A proline in a loop of BamB, a bacterial outer membrane protein assembly factor, sits at the heart of this site, with hydrophobic strand residues and several charged side chains nearby. The binder is an antibody Fv, made of a heavy and a light chain.

Target sequence: MKLFRMMFLGLFFSTALITQVSAAPIEDYDFQQERMKLTPDSVMVISTFDSEDHVTAYTYAGVRLWNAPFHAKILSWQIAGDFVFIFSKDRKGTKTYITCLNRHTGAPIWQKP

Starting antibody: VH: EVQLVQSGAEVKKPGSSVKVSCKASGGTSDNNDISWVRQAPGQGLEWMGGIYAINGTTNYAQKFQGRVTITADESTSTAYMELSSLRSEDTAVYYCAREVFDEEDGGWYLDSWGQGTLVTVSS VL: NFMLTQPHSVSESPGKTVTISCTRSSGSISKLSIYWYQQRPGSAPTTVIYRGNKRPSGVPDRFSGSIDSSSNSASLTISGLKTEDEADYYCQSYHMRTDKFVFGGGTKLTVL

Folding the sequences together gives this model.
């Protein structure tokens, strides 16, 4: 019951993304899980628009809390406690770095190559 | 070791604005996250706000929201704090300090302080 | 949002031990990292303790920090008190959810 309601919310987001992706293979569903992560009080999403990747946080009611654009390609990410760790590659594709964000405000804490 | 050098003392009239500078030098860091903290005569430390070097993101204490503007110039390694609509109770020593993230504990603290800038607001 | 409350003043004789408290108004002190600053008259503050019992280079080991969950407070302890320890002391923490620094009101230490 509780797990079913959580999956129903996840399915809603996944269904919307899937319907916008023409001819997507089954593996694309697994990649969509990597673009959305849940915390106890927020939904965080990686999206691409204006040729940039963004990390956006919403409440479970869908109110946007913050948005962090990246002038780079996000390769992977992890949420841990009060932090969001973003692994990314520069526009040339030659350098990688890790960026730490405050999970609640989206403020950058540090970045390391 | 980073050193923070602030602009000199200022005397201002009520209703005007003041802009204090904070130049960072030395150490190994090209970018510094900077907080501004003030201290009225005989009073304690009062955090005003700060700026992140990565992208210029600012955050202000609610008391100063709408009156304080914090900026940075990366080319000169200088941060600025501007306080508008000055009143006599804004008479204080204004400090800049480098914000440091404590990677072990996940907290923030201040590890280097400027010498302070006395701003006197009088008729 | 929370406040950090310190006694206005404390005093003690040279050679003795003094403790300065820093009490959290709401929420658990155990969820915070507490930092301590010393400010001598006419000078900028300097850091004397960061989280737990860590001291910057040049700070004597007679300065120590601690947390007491039952009183919801942090403490700065100075043993072997010297006249040069006479200063104002501030505790500070950071509120992650609002990205804001929080200072205690400060404590004047007098060494008699």
């Amino acid at each position: 019951m509780k797990l079913f309601r959580m999956m129903f919310l996840g399915l809603f987001f996944s269904t919307a993304l899937i319907t916008q992706v023409s001819a997507a293979p089954i593996e694309d569903y697994d990649f969509q899980q990597e673009r959305m992560k849940l915390t106890p009080d927020s939904v965080m999403v990686i999206s691409t628009f204006d040729s940039e990747d963004h990390v956006t946080a919403y409440t479970y009611a869908g109110v946007r809390l913050w948005n962090a654009p990246f002038h780079a390609k996000i390769l992977s990410w992890q949420i841990a406690g009060d932090f969001v760790f973003i692994f990314s590659k520069d526009r040339k594709g030659t350098k990688t770095y890790i960026t730490c964000l405050n999970r609640h405000t989206g403020a950058p804490i540090w970045q390391k190559p | 070791e980073v050193q923070l050098v602030q602009s000199g003392a200022e005397v201002k009239k009520p209703g005007s604005s003041v802009k204090v500078s904070c130049k960072a030098s030395g150490g190994t860091s090209d970018n510094n996250d900077i907080s501004w903290v003030r201290q009225a005569p005989g009073q304690g430390l009062e955090w005003m706000g700060g700026i992140y070097a990565i992208n210029g993101t600012t955050n202000y204490a609610q008391k100063f929201q709408g009156r304080v503007t914090i900026t940075a110039d990366e080319s000169t390694s200088t941060a600025y704090m501007e306080l508008s609509s000055l009143r006599s109770e804004d008479t204080a020593v204004y400090y800049c300090a480098r914000e440091v993230f404590d990677e072990e504990d996940g907290g923030w603290y201040l590890d280097s302080w400027g010498q302070g800038t006395l701003v006197t607001v009088s008729s | 949002n929370f406040m950090l409350t310190q006694p206005h003043s404390v005093s003690e004789s040279p050679g003795k031990t003094v403790t300065i408290s820093c009490t959290r108004s709401s929420g658990s002190i155990s969820k915070l990292s507490i930092y301590w600053y010393q400010q001598r008259p006419g000078s900028a503050p300097t850091t004397v303790i960061y989280r737990g019992n860590k001291r910057p280079s040049g700070v004597p080991d007679r300065f120590s920090g601690s947390i007491d969950s039952s009183s919801n407070s942090a403490s700065l302890t100075i043993s072997g008190l010297k006249t040069e320890d006479e200063a104002d002391y501030y505790c500070q923490s950071y509120h992650m959810r609002t990205d804001k620094f929080v200072f205690g009101g400060g404590t004047k230490l007098t060494v008699l």

Every structure and every effect on binding described here comes from computation, not from experiment. Residues are numbered sequentially along each chain, and those not marked heavy or light belong to BamB. Each variant is compared with the baseline, the best design so far.

## Light T98W/D99W

In CDR-L3, light Thr98 grazes Thr105 and light Asp99 rests against it. What does light T98W/D99W do?

Prediction: Predicted affinity falls sharply, and no reliable binding pose emerges. Adjacent tryptophans may be too bulky here, though neither edit can be blamed alone.

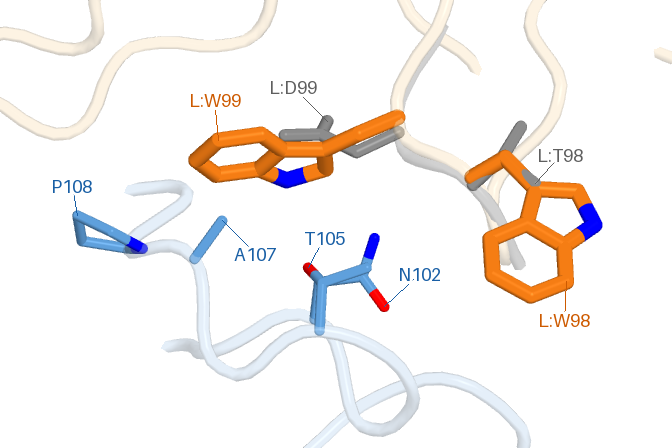
Light T98W/D99W overlaid on the baseline pose near Asn102, Thr105, Ala107 and Pro108, with old side chains gray, new ones orange and target residues blue. The close-ups each come from a single predicted structure, whose polar contacts are dashed; a bond that most other predictions lack is treated as absent in the text.

## Light M96W

Light Met96, in CDR-L3, lies against Asp82, Phe83 and Asn102, with a backbone hydrogen bond to Asn102. How does light M96W fare?

Prediction: Predicted affinity is far lower. The complex cannot be modelled with confidence, perhaps because a rigid indole does not fit where flexible methionine does.

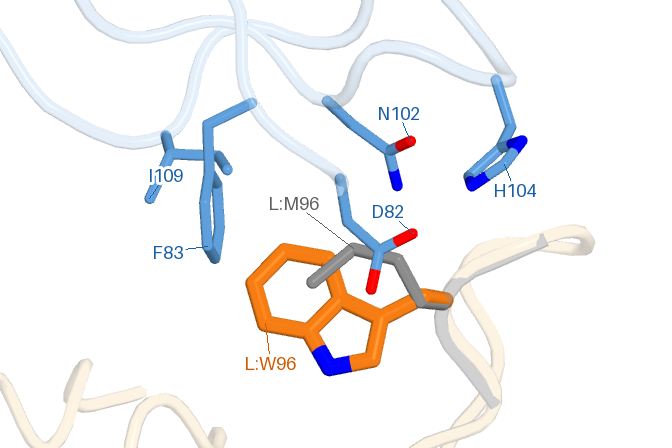
Light M96W overlaid on the baseline pose beside Asp82, Phe83, Asn102, His104 and Ile109.

## Light M96Q

What if light M96Q puts an amide where the methionine meets Asp82, Phe83 and Asn102?

Prediction: There is a large fall in predicted affinity, with no dependable pose. Glutamine is close to methionine in size, so its polarity beside Phe83 is the likelier problem.

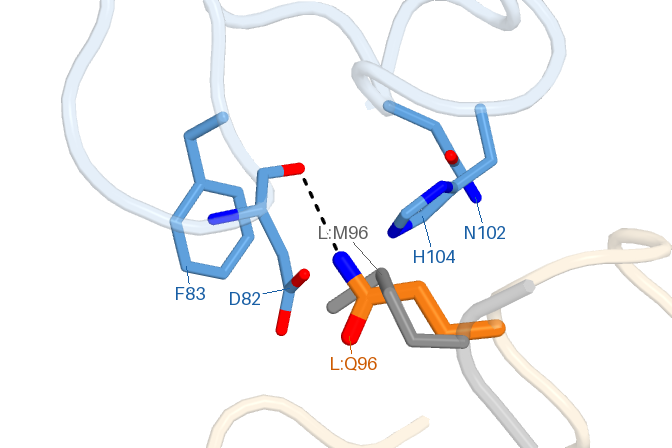
Light M96Q with Asp82, Phe83, Asn102 and His104.

## Heavy I54P/F101I

Heavy Ile54 in CDR-H2 touches Pro108, Trp110 and Gln111, while heavy Phe101 in CDR-H3 touches Phe83, Ile109 and Trp110. What follows from heavy I54P/F101I?

Prediction: Predicted affinity falls steeply, and the antibody's placement becomes uncertain. Proline may distort its loop, and isoleucine may cover less hydrophobic surface than the ring did. Either could be responsible.

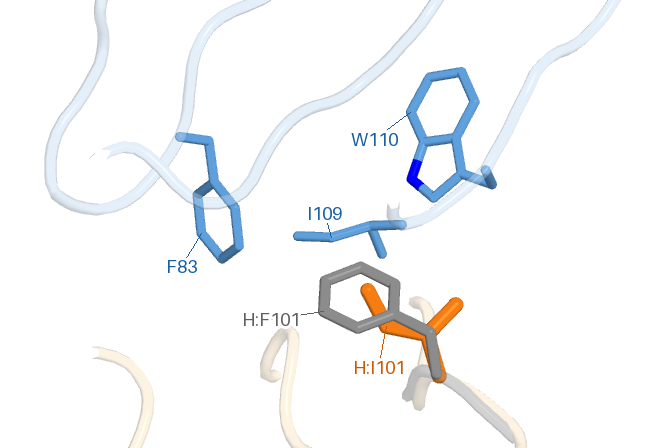
Heavy F101I overlaid on the baseline pose beside Phe83, Ile109 and Trp110.

## Light M96L

Light M96L puts a branched side chain in place of the methionine that contacts Asp82, Phe83 and Asn102. What is the effect?

Prediction: Predicted affinity is about the same, and the baseline stays. Light Leu96 keeps Asp82, Phe83 and the backbone hydrogen bond, while its packing shifts from Asn102 to His104. A medium-sized hydrophobic residue seems to suit this spot.

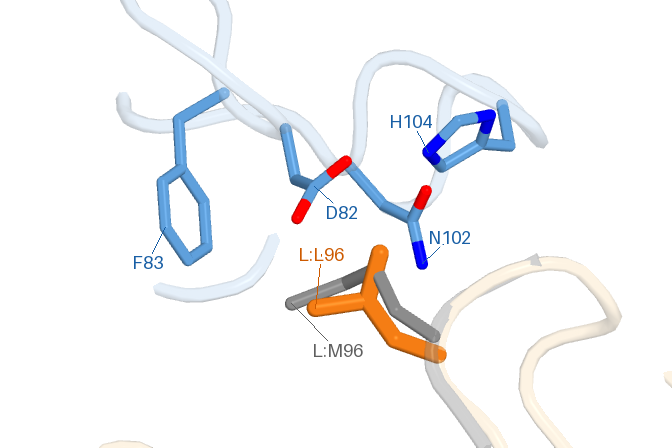
Light M96L with Asp82, Phe83, Asn102 and His104.

## Heavy I54D/E103D

Heavy Ile54 sits against Pro108, Trp110 and Gln111, and heavy Glu103 in CDR-H3 forms a salt bridge with Lys112. How does heavy I54D/E103D compare?

Prediction: Predicted affinity is much lower, and no convincing pose is found. A carboxylate probably suits the proline and tryptophan surface poorly, and the shorter acid may struggle to reach Lys112. The variant does not separate these effects.

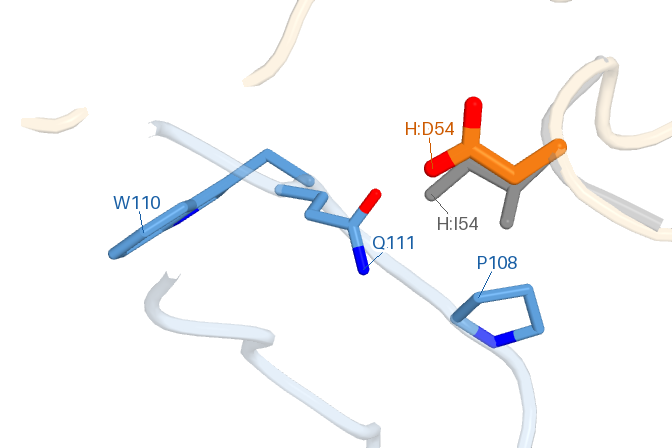
Heavy I54D overlaid on the baseline pose near Pro108, Trp110 and Gln111.

## Heavy D33S

Heavy Asp33, in CDR-H1, only brushes Ile109. What comes of heavy D33S?

Prediction: Predicted affinity hardly moves, so the edit is not kept. Heavy Ser33 makes no lasting target contact, while heavy Thr57 settles against Pro108. The aspartate appears to contribute little.

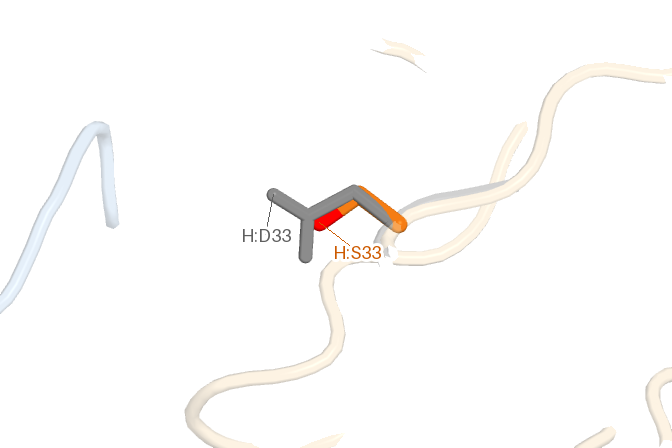
Heavy D33S, with the earlier antibody overlaid on the new pose and no target residue near enough to draw.

## Heavy E103K

Heavy Glu103 pairs with Lys112. What happens with heavy E103K?

Prediction: Predicted affinity falls a long way, leaving no trustworthy pose. The likely cause is that a salt bridge gives way to repulsion between two lysines.

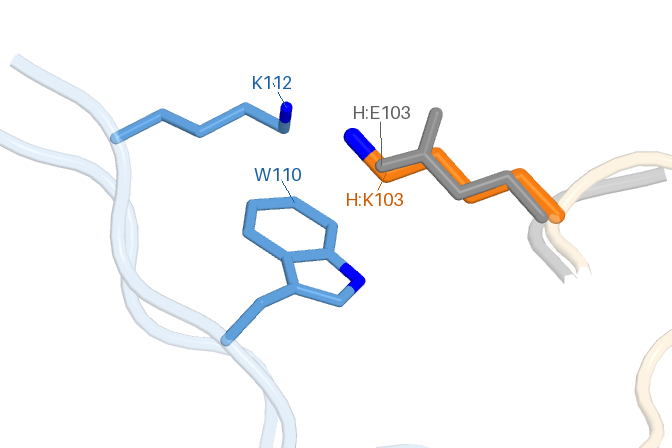
Heavy E103K overlaid on the baseline pose beside Trp110 and Lys112.

## Heavy T57F

Heavy Thr57, in CDR-H2, makes only glancing contact with Pro108. What does heavy T57F change?

Prediction: Predicted affinity rises, and this variant becomes the baseline. Heavy Phe57 lies across Thr105, Gly106, Ala107 and Pro108, although light Met96 stops packing against Asn102. The small residues of this target loop probably leave an open surface that a flat ring can cover.

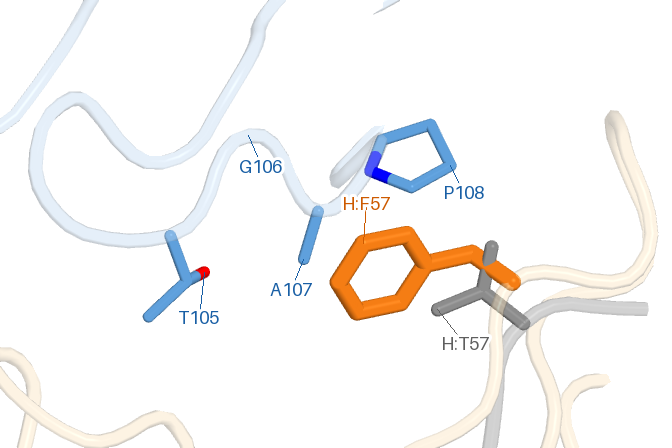
Heavy T57F with Thr105, Gly106, Ala107 and Pro108.

## Heavy W108F

Heavy Trp108, in CDR-H3, leans on Ile109. How does heavy W108F fare?

Prediction: Predicted affinity is higher, and the edit joins the baseline. Heavy Phe108 touches the same Ile109, so the contacts do not explain the gain. The smaller ring may simply fit more easily.

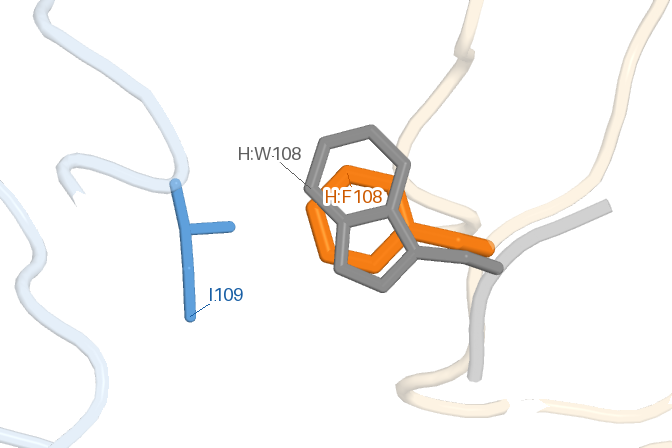
Heavy W108F beside Ile109.

## Light Y94M/D99A

In CDR-L3, light Tyr94 hydrogen-bonds to Asn102 and light Asp99 contacts Thr105. What is the result of light Y94M/D99A?

Prediction: Predicted affinity is far lower, and the pose is uncertain. Methionine lacks the tyrosine hydroxyl and alanine offers Thr105 less surface, so either loss, or both, could matter.

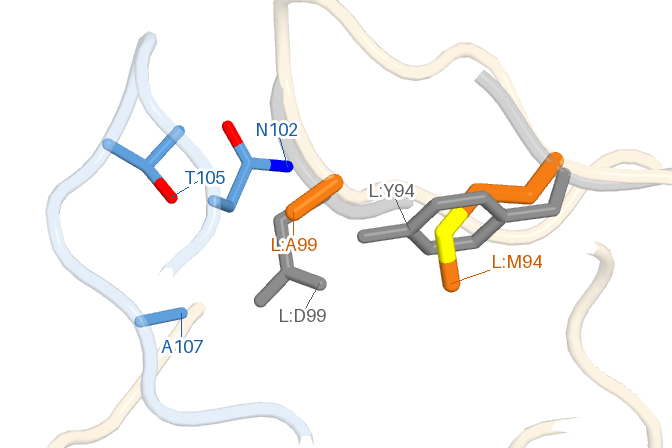
Light Y94M/D99A with Asn102, Thr105 and Ala107.

## Heavy I54L/E99M

Heavy Ile54 touches Pro108, Trp110 and Gln111, whereas heavy Glu99 in CDR-H3 has no consistent target contact. What does heavy I54L/E99M do?

Prediction: Predicted affinity rises, and both edits are carried forward. Heavy Leu54 keeps Pro108 and Gln111 but loses Trp110, and heavy Met99 gains no stable contact. This leaves the improvement unexplained, and neither edit can take the credit alone.

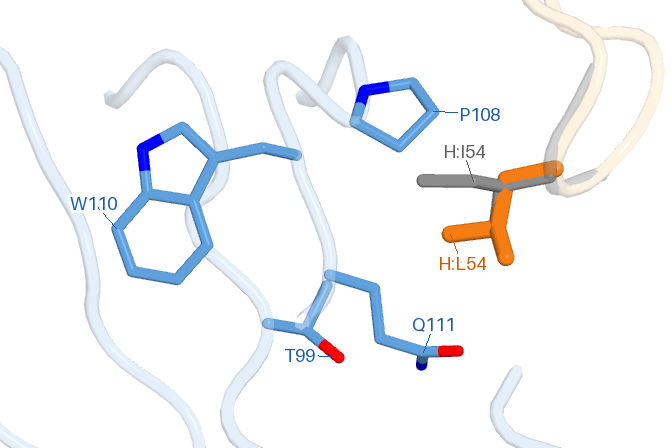
Heavy I54L with the target's Thr99, Pro108, Trp110 and Gln111.

## Light F101W

Light Phe101, in CDR-L3, has no regular partner on BamB. How does light F101W compare?

Prediction: Predicted affinity is essentially unchanged, and the baseline stands. Light Trp101 finds no partner either, which probably explains why the extra bulk is tolerated.

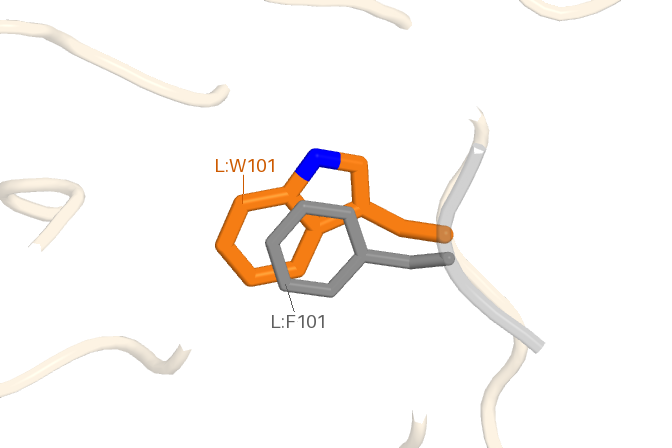
Light F101W, with no target residue near enough to draw.

## Heavy F57E/light M96L

Heavy Phe57 covers Thr105 through Pro108, and light Met96 touches Asp82 and Phe83, with a backbone hydrogen bond to Asn102. What follows from heavy F57E/light M96L?

Prediction: A large fall in predicted affinity results. Heavy Glu57 reaches only Pro108, while light Leu96 keeps the methionine's contacts and also packs against Asn102. Since light M96L alone is neutral on the starting design, exchanging the ring for a charge is the likelier cause.

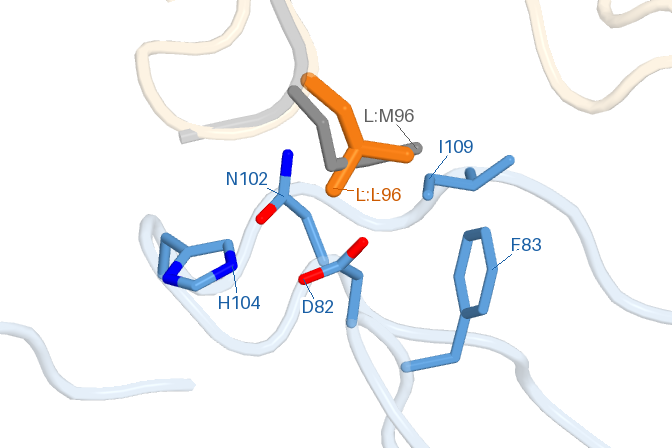
Light M96L with Asp82, Phe83, Asn102, His104 and Ile109.

## Light S33N/F101W

Neither light Ser33 in CDR-L1 nor light Phe101 holds a contact with BamB. What comes of light S33N/F101W?

Prediction: Predicted affinity stays about level, and neither edit is adopted. The new side chains also make no persistent contact, suggesting that both lie outside the working interface.

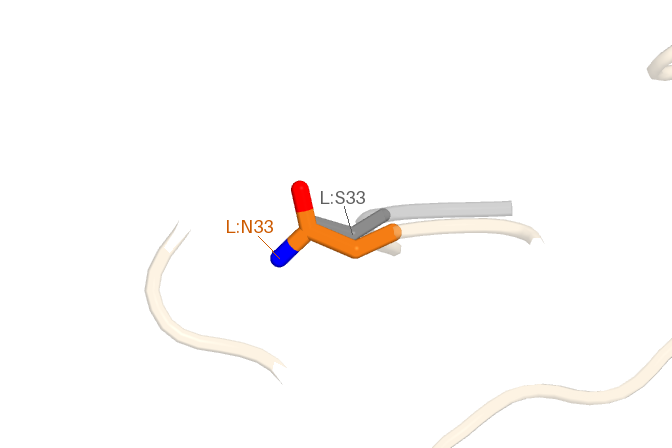
Light S33N, with no target residue within drawing range.

## Heavy F57Y/light M96S

Heavy Phe57 spans Thr105 through Pro108, while light Met96 rests on Asp82 and Phe83. What happens with heavy F57Y/light M96S?

Prediction: Predicted affinity is lower. Heavy Tyr57 hydrogen-bonds to the Thr105 backbone but packs against only Ala107 and Pro108. Light Ser96 hydrogen-bonds to Asp82 and keeps the backbone bond to Asn102, but loses Phe83. The new hydrogen bonds apparently do not repay the lost packing, though each edit's share is unknown.

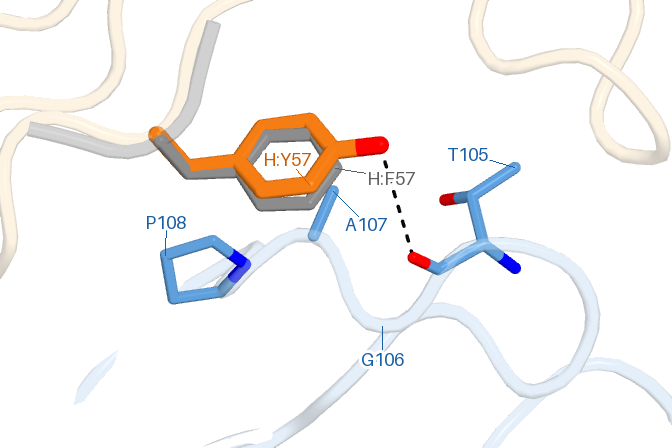
Heavy F57Y with Thr105, Gly106, Ala107 and Pro108.

## Heavy F101N

Heavy Phe101 nestles among Phe83, Ile109 and Trp110. What is the effect of heavy F101N?

Prediction: Predicted affinity falls sharply. Heavy Asn101 retains only Ile109, and a small polar amide presumably cannot replace a ring in this hydrophobic cluster.

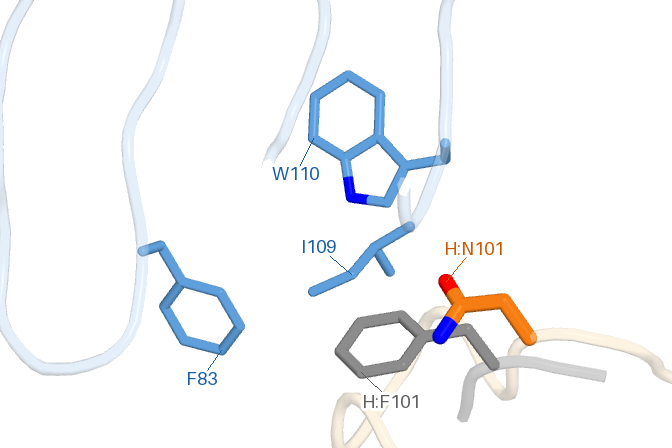
Heavy F101N with Phe83, Ile109 and Trp110.

## What does BamB want from a binder?

The best design carries heavy I54L/T57F/E99M/W108F and an unchanged light chain. Its predicted affinity is far higher than that of the starting antibody, and its interface is modelled with confidence.

Final antibody: VH: EVQLVQSGAEVKKPGSSVKVSCKASGGTSDNNDISWVRQAPGQGLEWMGGIYALNGFTNYAQKFQGRVTITADESTSTAYMELSSLRSEDTAVYYCARMVFDEEDGGFYLDSWGQGTLVTVSS VL: NFMLTQPHSVSESPGKTVTISCTRSSGSISKLSIYWYQQRPGSAPTTVIYRGNKRPSGVPDRFSGSIDSSSNSASLTISGLKTEDEADYYCQSYHMRTDKFVFGGGTKLTVL

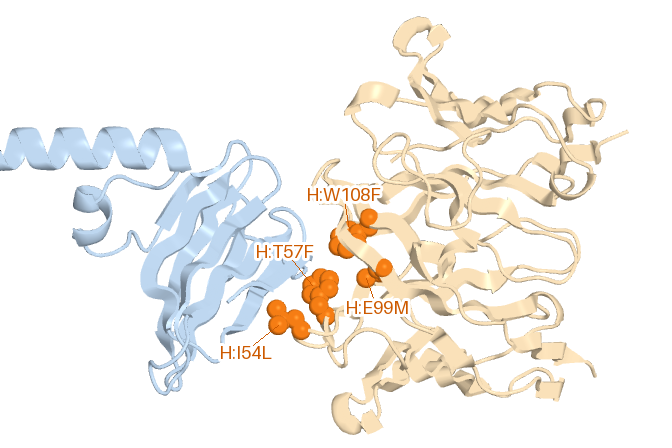
The whole final complex, with BamB pale blue, the antibody pale orange and side chains that differ from the start as orange spheres.

On the heavy chain, the predictions favor phenylalanine at position 57 over the loop from Thr105 to Pro108, at 101 against Phe83, Ile109 and Trp110, and at 108 beside Ile109. They also favor heavy Glu103 opposite Lys112 and an aliphatic residue at heavy 54, where leucine is tested only together with heavy Met99. Heavy Tyr52 and heavy Asn55 help enclose Pro108 but are never varied.

On the light chain, the predictions favor methionine or leucine at position 96, against Phe83. They support keeping light Tyr94 and light Asp99, though these are changed only in paired edits. Light Arg97, also never varied, forms a salt bridge with Asp41 but lies near the like-charged Arg103.

The predictions argue against tryptophan or glutamine at light 96, a positive charge facing Lys112, and trading hydrophobic packing for small polar or charged groups. Variants confined to positions that stay clear of the target leave predicted affinity about where it is.